The target is the small ribosomal subunit protein uS8m from the fungus *Pseudogymnoascus*, shown here as a sequence that may be only one domain of it.

Target: MSLVNLANVCSHLQNASRARLGLTSVPASNMILSLSLSLQQSGFLRSVTRGGGQPPPVDALSTYVPEPVTQENVASRRLWLGLKYWNNAPVLSQMAMVSKPTKRIYVDATVIAKLVRGRDAGTVRGLRKPGECIFVSTDRGILEARECVERKIGGMLLCRVL

The binder is an antibody Fv, a VH paired with a VL, each numbered sequentially from its own first residue.

Starting VH and VL: VH: QVQLVQSGAEVKKPGSSVKVSCKASGGADGLLVVSWVRQAPGQGLEWMGGINSFSGRANYAQKFQGRVTITADESSAYMELSSLRSEDTAVYYCATSNALTLDLGFAYWGQGTLVTVSS VL: DIQMTQSPSTLSASVGDRVTITCRASQNISSYLAWYQQKPGKAPNLLIYKASNLYTGVPSRFSGSGSGTEFTLTISSLQPDDLATYYCQQTFTGWTFGQGTKVEVK

Predicted structure:
Amino acid sequence: MSLVNLANVCSHLQNASRARLGLTSVPASNMILSLSLSLQQSGFLRSVTRGGGQPPPVDALSTYVPEPVTQENVASRRLWLGLKYWNNAPVLSQMAMVSKPTKRIYVDATVIAKLVRGRDAGTVRGLRKPGECIFVSTDRGILEARECVERKIGGMLLCRVL
Amino acid sequence: QVQLVQSGAEVKKPGSSVKVSCKASGGADGLLVVSWVRQAPGQGLEWMGGINSFSGRANYAQKFQGRVTITADESSAYMELSSLRSEDTAVYYCATSNALTLDLGFAYWGQGTLVTVSS
Amino acid sequence: DIQMTQSPSTLSASVGDRVTITCRASQNISSYLAWYQQKPGKAPNLLIYKASNLYTGVPSRFSGSGSGTEFTLTISSLQPDDLATYYCQQTFTGWTFGQGTKVEVK
Repeated sequence: MSLVNLANVCSHLQNASRARLGLTSVPASNMILSLSLSLQQSGFLRSVTRGGGQPPPVDALSTYVPEPVTQENVASRRLWLGLKYWNNAPVLSQMAMVSKPTKRIYVDATVIAKLVRGRDAGTVRGLRKPGECIFVSTDRGILEARECVERKIGGMLLCRVL
Repeated sequence: QVQLVQSGAEVKKPGSSVKVSCKASGGADGLLVVSWVRQAPGQGLEWMGGINSFSGRANYAQKFQGRVTITADESSAYMELSSLRSEDTAVYYCATSNALTLDLGFAYWGQGTLVTVSS
Repeated sequence: DIQMTQSPSTLSASVGDRVTITCRASQNISSYLAWYQQKPGKAPNLLIYKASNLYTGVPSRFSGSGSGTEFTLTISSLQPDDLATYYCQQTFTGWTFGQGTKVEVK
């Protein structure tokens, strides 16, 4: 169930970047928020803001105060994600699930180390390009693959982002 | 915004099992990992294990491997400790971190459940 | 497994004193360390996360510092309400607690 939502987020963000949007929204959930914050920390997103069905004011993003979550607006709660562009190209250019709802891929830190070094592990290709990341769902939250190696933490492979 | 409420105190005989429940309010979606920590009288805090609600997988401290089972449903986590001994007399806490990052430490704690093991 | 060692085990101080508690990790844990306060009969309360960040609602007289293997919790001016046992916890690879430091008033 939640992996379907993450797959939709992957497709949406890739499409929004290709359409050159400055700001786009995704459904608010704790898993999607955790992934969005991890993307921002890795440099793929400019901003992550909780909000309602309307975009936050662009000229006041740094001072914007999100609406409280209520029972009346819980289904309409959104995360507003600022997209980045450099040299006339999107910073987030590709985003695809590694695990699927019907095939979840769990790995330990040793396998993640192989992927980080560019080696394939089973059906999962290693990292090939500079700036390419794999995000992993762990007991410490969503971590980027290199952090998983440093901390010796395994988990479920979520998505690849370039 | 998460509140954790635990089941009541228990008195058990050696060799039996105990199952402590921990009910979360504020939505199960806000809890990604629930941990269990115990504290014997006059002693320090000891992490026993935890469960990741997204994956359904539990992890256990080596000391408790084989005796502890941690499970969860939509709104609650459960810790079962088997083959009880007198040294298992302790207060058992459930705890969780902030939903945004699980490595901030344990921001939310249950009230504790005293388990007494005596003949 | 990562071992966490606190010192001192017990500390006596007067109201207004600066109090320092040290926590040592058996290996590098970067900044992934939390501090807790526990009063008798109560669950622990989170004070500091990621070595130096004050948790919401914690008085500013509490501060944390350190990285790598050595960490310090400081109470700048001890108050009567600060009488408690304090625990550190590594959050780097697991959730190992230190043995605790009991703070008493002279």

These structures and binding outcomes were all estimated computationally, from predicted poses and interface scores; none has been measured.

The target site mixed three kinds of surface. One was greasy: L3, L6, M31, L33, L37 and M156. One was polar: N30, S34, S137, T138 and D139. The third was charged, with R140 and R151 beside the acidic E147. In the starting model, VH F54 packed against S2, L3, M31 and M156, while VH N52 and N59 hydrogen-bonded to D139. VH D103 formed a salt bridge with R151, and VL T91, F92, T93 and W95 gathered around R140 and R151. Each round below tested substitutions on the template, meaning the best design so far.

The first round combined VH L32R, VH R57Y and VL Y32G. VH L32 had only grazed M31, VH R57 had packed against Y106, and VL Y32 had hydrogen-bonded to E147 and packed on R151. Given these substitutions, the model expected binding about the same, so the template stayed as it was. Y57 spread over Y106, T138, G154 and G155, but VL G32 touched nothing steadily. One gain may have offset the other loss.

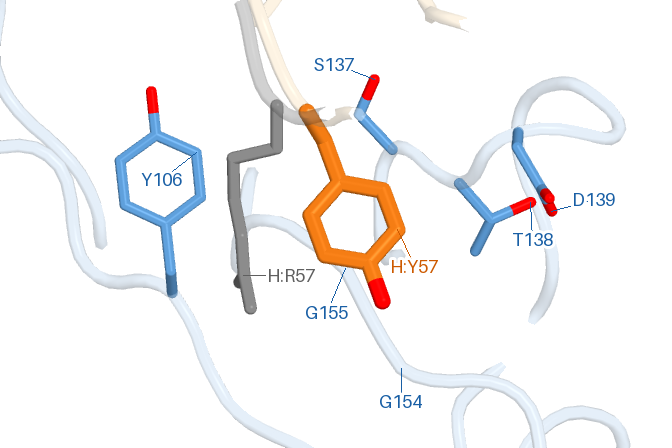
VH R57Y near Y106, T138 and G155, with the old side chain in gray, the new one in orange and target residues in blue. Each close-up shows one of several predicted models, with close polar atoms joined by dashes; some don't hold up in repeat predictions, and the text doesn't count them.

Next came VH L31F and S55M. L31 had no steady contact, and S55 only brushed Y106. What was modeled here appeared to enhance binding, and both substitutions were carried forward. F31 packed on N30. M55 packed on S137 and M156, and its backbone hydrogen-bonded to Y106. A long, flexible, nonpolar side chain probably suits M156 better than a small polar serine does.

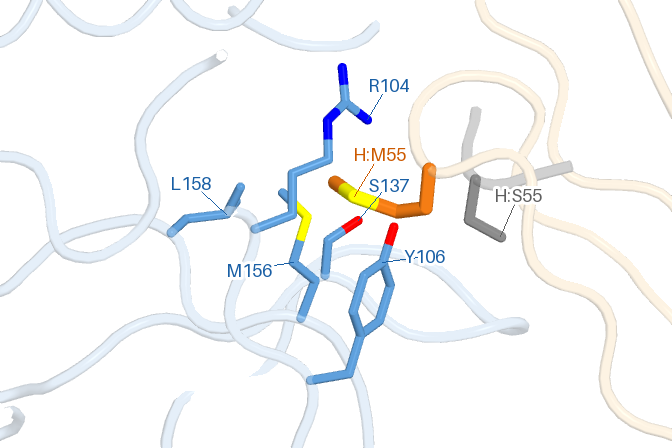
VH S55M beside Y106, S137 and M156.

The third round changed three VH residues: V33I, A99G and L100V. Beforehand V33 packed on R140, A99 on N30 and L100 on L33. On this binder, the trio was predicted to bind the target more tightly, and it joined the template. Yet I33 and G99 made only light contacts, while V100 packed on N30 and S34. These contacts do not explain the gain.

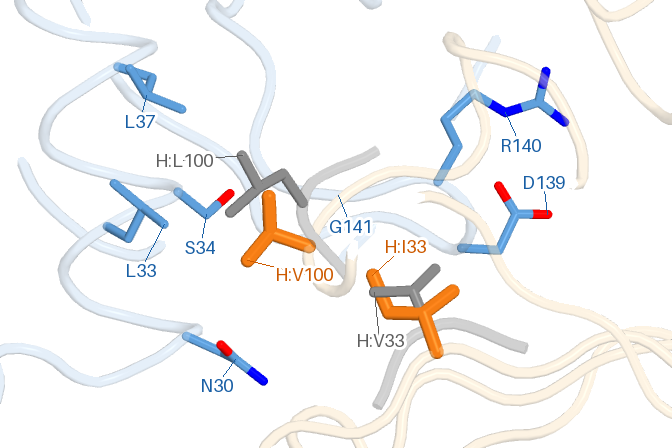
VH V33I and L100V near N30, L33, S34 and R140.

Round four brought VH L32Y, F54L and N98L with VL G94S. L32 and N98 had no steady contacts, F54 packed on L3, M31, M156 and L158, and VL G94 lay only loosely near R140. The annotation for this binder was better predicted binding, and all four were kept. Y32 now packed on M31, S34, G141 and I142 and hydrogen-bonded to S137. L54 still covered S2, L3, M31 and M156, and L98 packed on N30. Tyrosine, both aromatic and polar, plausibly suits that mixed patch, though the round cannot isolate its share.

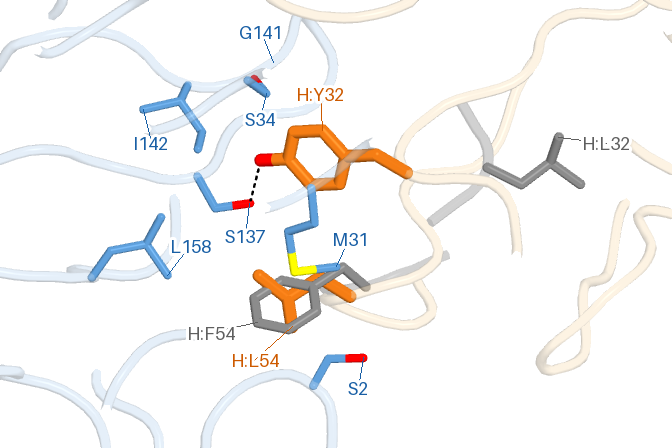
VH L32Y and F54L among M31, S34, S137 and I142.

The fifth round tried VH G99E and V100D. G99 had shared a backbone hydrogen bond with S34, and V100 had packed on L37. Given this pair, the model expected far weaker binding, so neither was kept. Both acids made only slight contact, E99 with L33 and R50 and D100 with L37 and R50. Placing two charges beside leucines was likely costly, even with an arginine nearby.

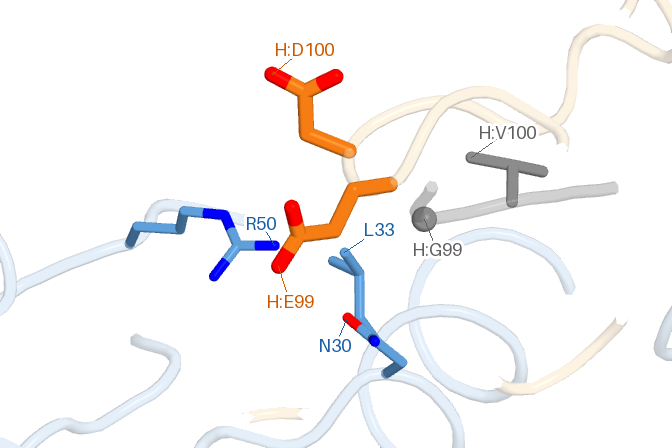
VH G99E and V100D near N30, L33 and R50.

Then came VH G27R, I33T and L98I, with VL Y32F. G27 had brushed V69 and V74, I33 packed on R140, L98 on N30, and VL Y32 on R151. What was modeled appeared to impair binding severely, and the template was unchanged. VL F32 kept its R151 contact, but T33 barely reached D139 and I98 reached nothing steadily. VH Y32 also lost its hydrogen bond to S137. The lost VH contacts may account for the drop, but not which substitution caused it.

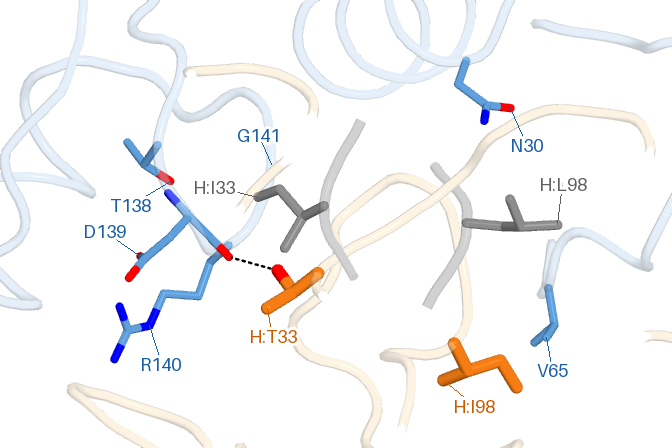
VH I33T and L98I near N30, D139 and R140.

Round seven combined VH A28V, R57Q and L104T with VL Y55H. Only R57 had a steady contact, packing on Y106. This set was predicted to bind the target better, and all four substitutions entered the template. V28 packed on S29, N30 and R50, and the neighboring D29 gained backbone hydrogen bonds with A28 and N30. Q57 lost Y106, while T104 and VL H55 touched nothing steadily. The larger nonpolar side chain at 28 is a reasonable, unproven source of the gain.

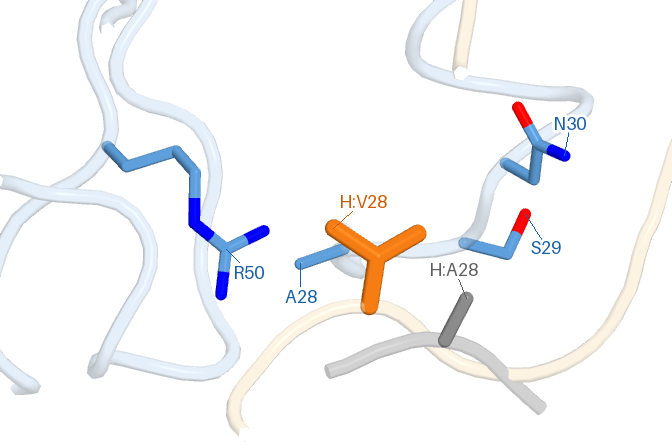
VH A28V near A28, S29, N30 and R50 of the target.

Round eight tested VH V28I and I33A with VL T93S. V28 packed on S29, N30 and R50, I33 packed on R140, and VL T93 only skimmed R140. For this binder the annotation was far worse predicted binding, and the template stood. I28 lost its steady contacts, and D29 lost both backbone bonds. A33 packed on D139, and the VL S93 side chain hydrogen-bonded to the backbone of R151. The loss of the VH 28–29 contacts may have outweighed these gains.

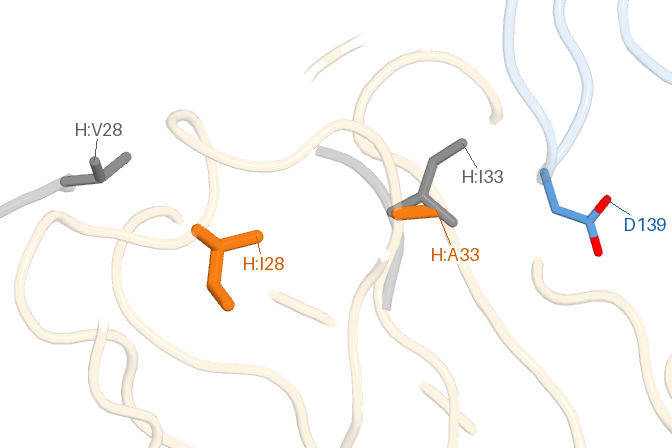
VH V28I and I33A, with D139 of the target.

The ninth round made four VH changes: M55S, Q57R, L98N and G99A. M55 packed on Y106, S137, T138 and M156, Q57 touched nothing steadily, L98 packed on N30, and the G99 backbone hydrogen-bonded to S34. Given these, the model expected much weaker binding, and none was adopted. S55 and R57 kept only Y106, N98 had no steady contact, and A99 packed on N30 and L33. Less nonpolar contact at 55 and 98 is a likely contributor.

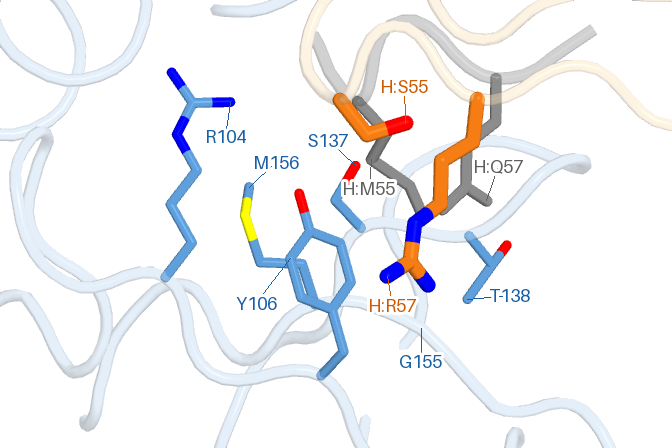
VH M55S and Q57R near Y106, S137, T138 and M156.

Round ten joined VH Y32I, N52Y and D103T with VL Y32Q. VH Y32 packed on N30, M31, S34, G141 and I142 and hydrogen-bonded to S137. N52 hydrogen-bonded to S137 and the backbone of T138. D103 held its salt bridge with R151 despite the nearby E147, and VL Y32 packed on R151. What was modeled appeared to impair binding badly, so the template remained. The prediction settled on no trustworthy pose, leaving no new contacts to interpret.

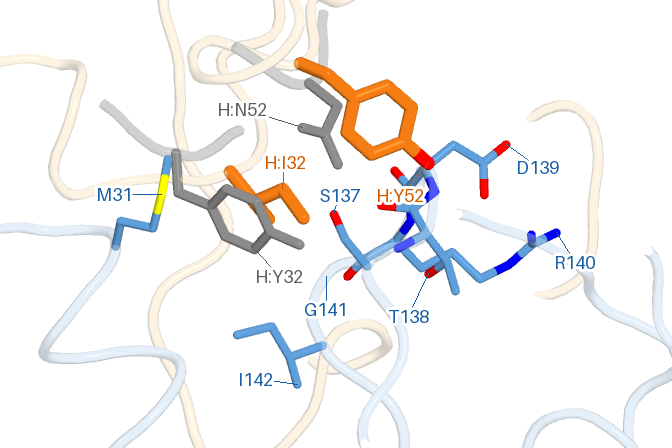
VH Y32I and N52Y placed near M31, S137, T138 and I142.

Round eleven paired VH G27L, F31L and Y32A with VL F92M. G27 lay loosely near A28, R50 and R77, F31 brushed N30, VH Y32 filled its usual patch, and the VL F92 backbone hydrogen-bonded to R140. On this binder, the set was predicted to bind far more loosely, and it was dropped. A32 only grazed M1 and N30, L27 and L31 did little, and the M92 backbone bonded to R151 instead. Alanine cannot supply tyrosine's aromatic surface or its hydroxyl, a probable part of the loss.

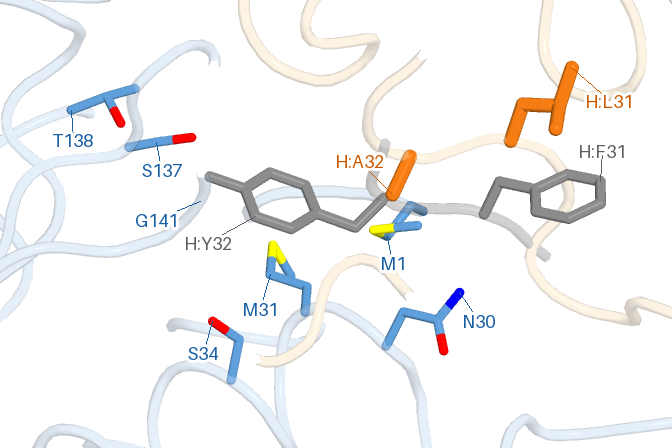
VH F31L and Y32A near N30, M31, S34 and S137.

Another all-VH set followed: Y32L, M55S, L98D and G99A. Their contacts were, in order, the N30-to-I142 patch, the Y106 and M156 area, N30, and a backbone hydrogen bond to S34. The annotation was again far worse predicted binding, and the template held. L32 kept only M31, S55 kept M156 and a backbone bond to Y106, D98 touched nothing steadily, and A99 barely met N30. Leucine is greasy but cannot hydrogen-bond to S137 through its side chain, which may have contributed.

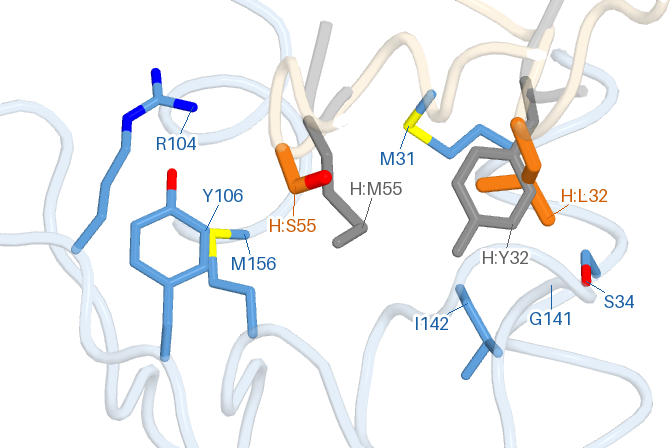
VH Y32L and M55S near M31, S34, Y106 and M156.

The next round tried VH F31Y, N52Y and D103S. F31 had only brushed N30, N52 bonded to S137 and T138, and D103 bridged to R151. Given these, the model expected far weaker binding, and all three were set aside. The binder adopted a different pose, with Y31 on L33 and L37, Y52 on R140, and S103 barely near R151. Serine carries no charge to pair with arginine, a plausible factor among several.

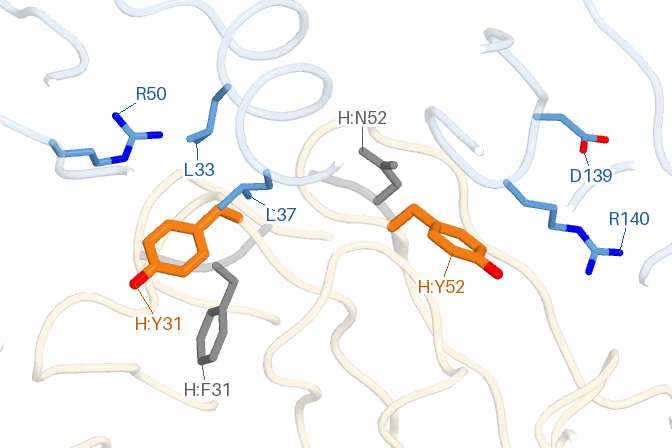
VH F31Y and N52Y near L33, L37, D139 and R140.

Round fourteen made the VH substitutions L54F, M55S, G99A and V100L. L54 packed on S2, L3, L6, M31 and M156, M55 on Y106, S137, T138 and M156, G99 bonded to S34 through its backbone, and V100 lay close to L37. What was modeled appeared to impair binding greatly, and the template was retained. F54 still packed well, reaching M1 and L158, and L100 packed on L37. S55 made only faint contacts, however, and the G99 bond was gone. Those losses may have mattered more.

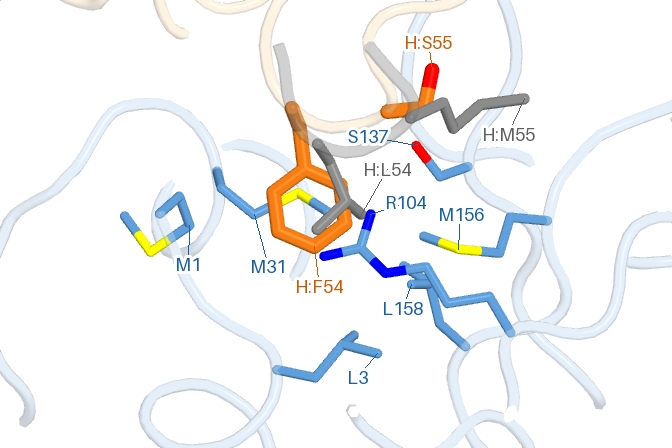
VH L54F and M55S near L3, M31, S137 and M156.

Round fifteen put VH G27D and Y32I with VL H55S. G27 lay near A28, R50 and R77, VH Y32 held its large patch, and VL H55 touched nothing. On this binder, the trio was predicted to bind much more loosely, and it was not carried forward. I32 lost every steady contact, D27 barely met N30, and VL S55 remained uninvolved. Isoleucine's lack of a polar group or aromatic ring may explain part of this, though G27D also remains a suspect.

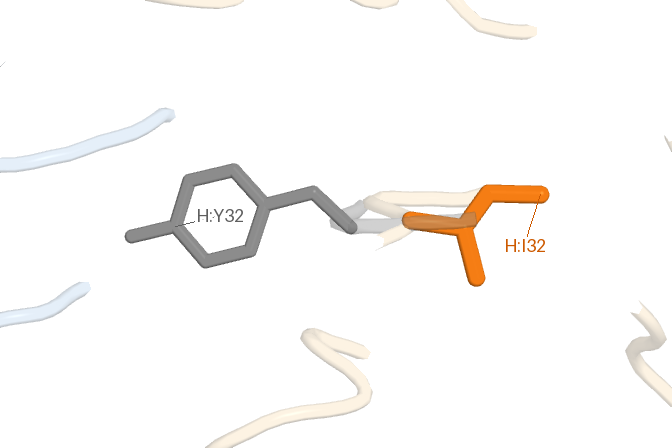
VH Y32I, with no target residue close enough to be drawn.

The following round tested VH G27Q and D103E with VL Y32H. G27 made light contacts, D103 bridged to R151, and VL Y32 packed on R151. The annotation was far worse predicted binding, and the template did not change. E103 preserved both the salt bridge and the awkward proximity to E147, but H32 only brushed E147 and R151. The backbone bonds of VH G99 and L102 to the target disappeared. The contacts do not show which substitution was responsible.

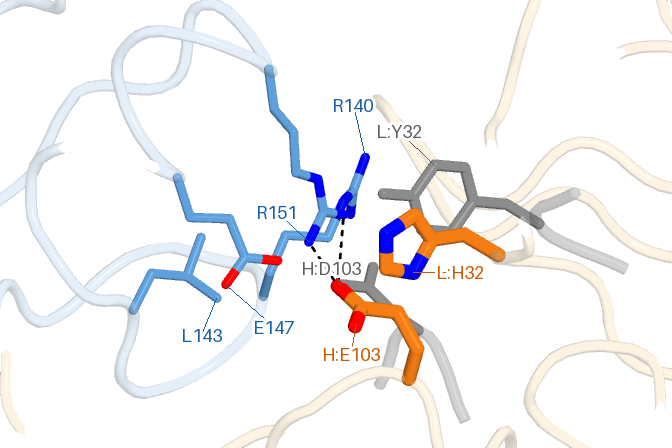
VH D103E and VL Y32H near R140, E147 and R151.

Round seventeen tried VH G27F and G99Q. G27 lay lightly against A28, R50 and R77, and the G99 backbone hydrogen-bonded to S34. Given this pair, the model expected far weaker binding, and neither was accepted. F27 barely touched V74, V28 shifted from S29 and N30 to V74, and Q99 lost the S34 bond while only grazing L33 and L37. Added bulk at either glycine could have disturbed the loops.

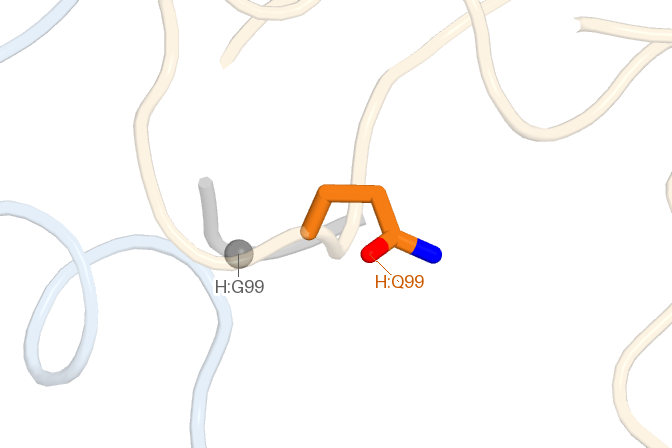
VH G99Q, with no target residue close enough to be drawn.

The overall best was therefore the template from round seven, predicted to bind far better than the start. It carries VH A28V, L31F, L32Y, V33I, F54L, S55M, R57Q, N98L, A99G, L100V and L104T, plus VL Y55H and G94S.

Final VH and VL: VH: QVQLVQSGAEVKKPGSSVKVSCKASGGVDGFYIVSWVRQAPGQGLEWMGGINSLMGQANYAQKFQGRVTITADESSAYMELSSLRSEDTAVYYCATSLGVTLDTGFAYWGQGTLVTVSS VL: DIQMTQSPSTLSASVGDRVTITCRASQNISSYLAWYQQKPGKAPNLLIYKASNLHTGVPSRFSGSGSGTEFTLTISSLQPDDLATYYCQQTFTSWTFGQGTKVEVK

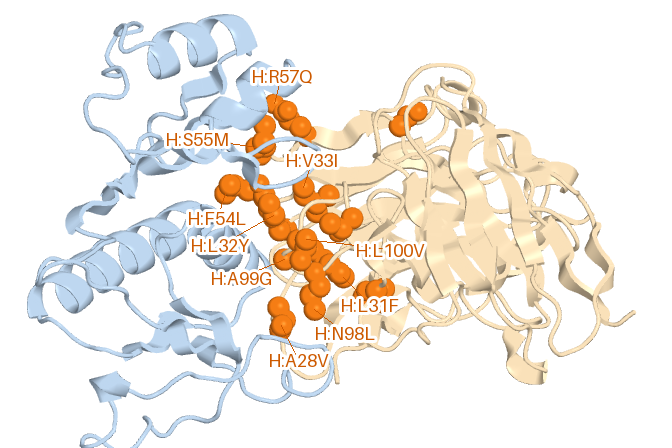
The whole final complex, with the target in pale blue, the binder in pale orange and the side chains that differ from the start as orange spheres.

For this target, the predictions favor a VH-led interface. Position 32 wants tyrosine, which meets N30, M31, S34 and I142 while hydrogen-bonding to S137; isoleucine, alanine and leucine all appeared in much weaker designs. Position 54 wants a large nonpolar side chain for S2, L3, M31 and M156, and both phenylalanine and leucine packed there. Methionine at 55 and leucine at 98 are favored over the smaller or polar replacements tried, and valine at 28 supports the edge near N30. N52 is best kept for S137 and T138, and D103 for R151. Keeping the acid was not sufficient, since the glutamate round also failed in prediction. On VL, aromatic Y32 and W95 lie against R151 and R140, though the need for Y32 is less certain, because glycine there came in a round that broke even.

What to avoid is acid at VH 99 and 100, and probably any side chain at VH 27 or 99 in the final context. VH 57 looks more permissive. Most of these substitutions were tested in groups, so each lesson is a lead to test singly, not a settled rule.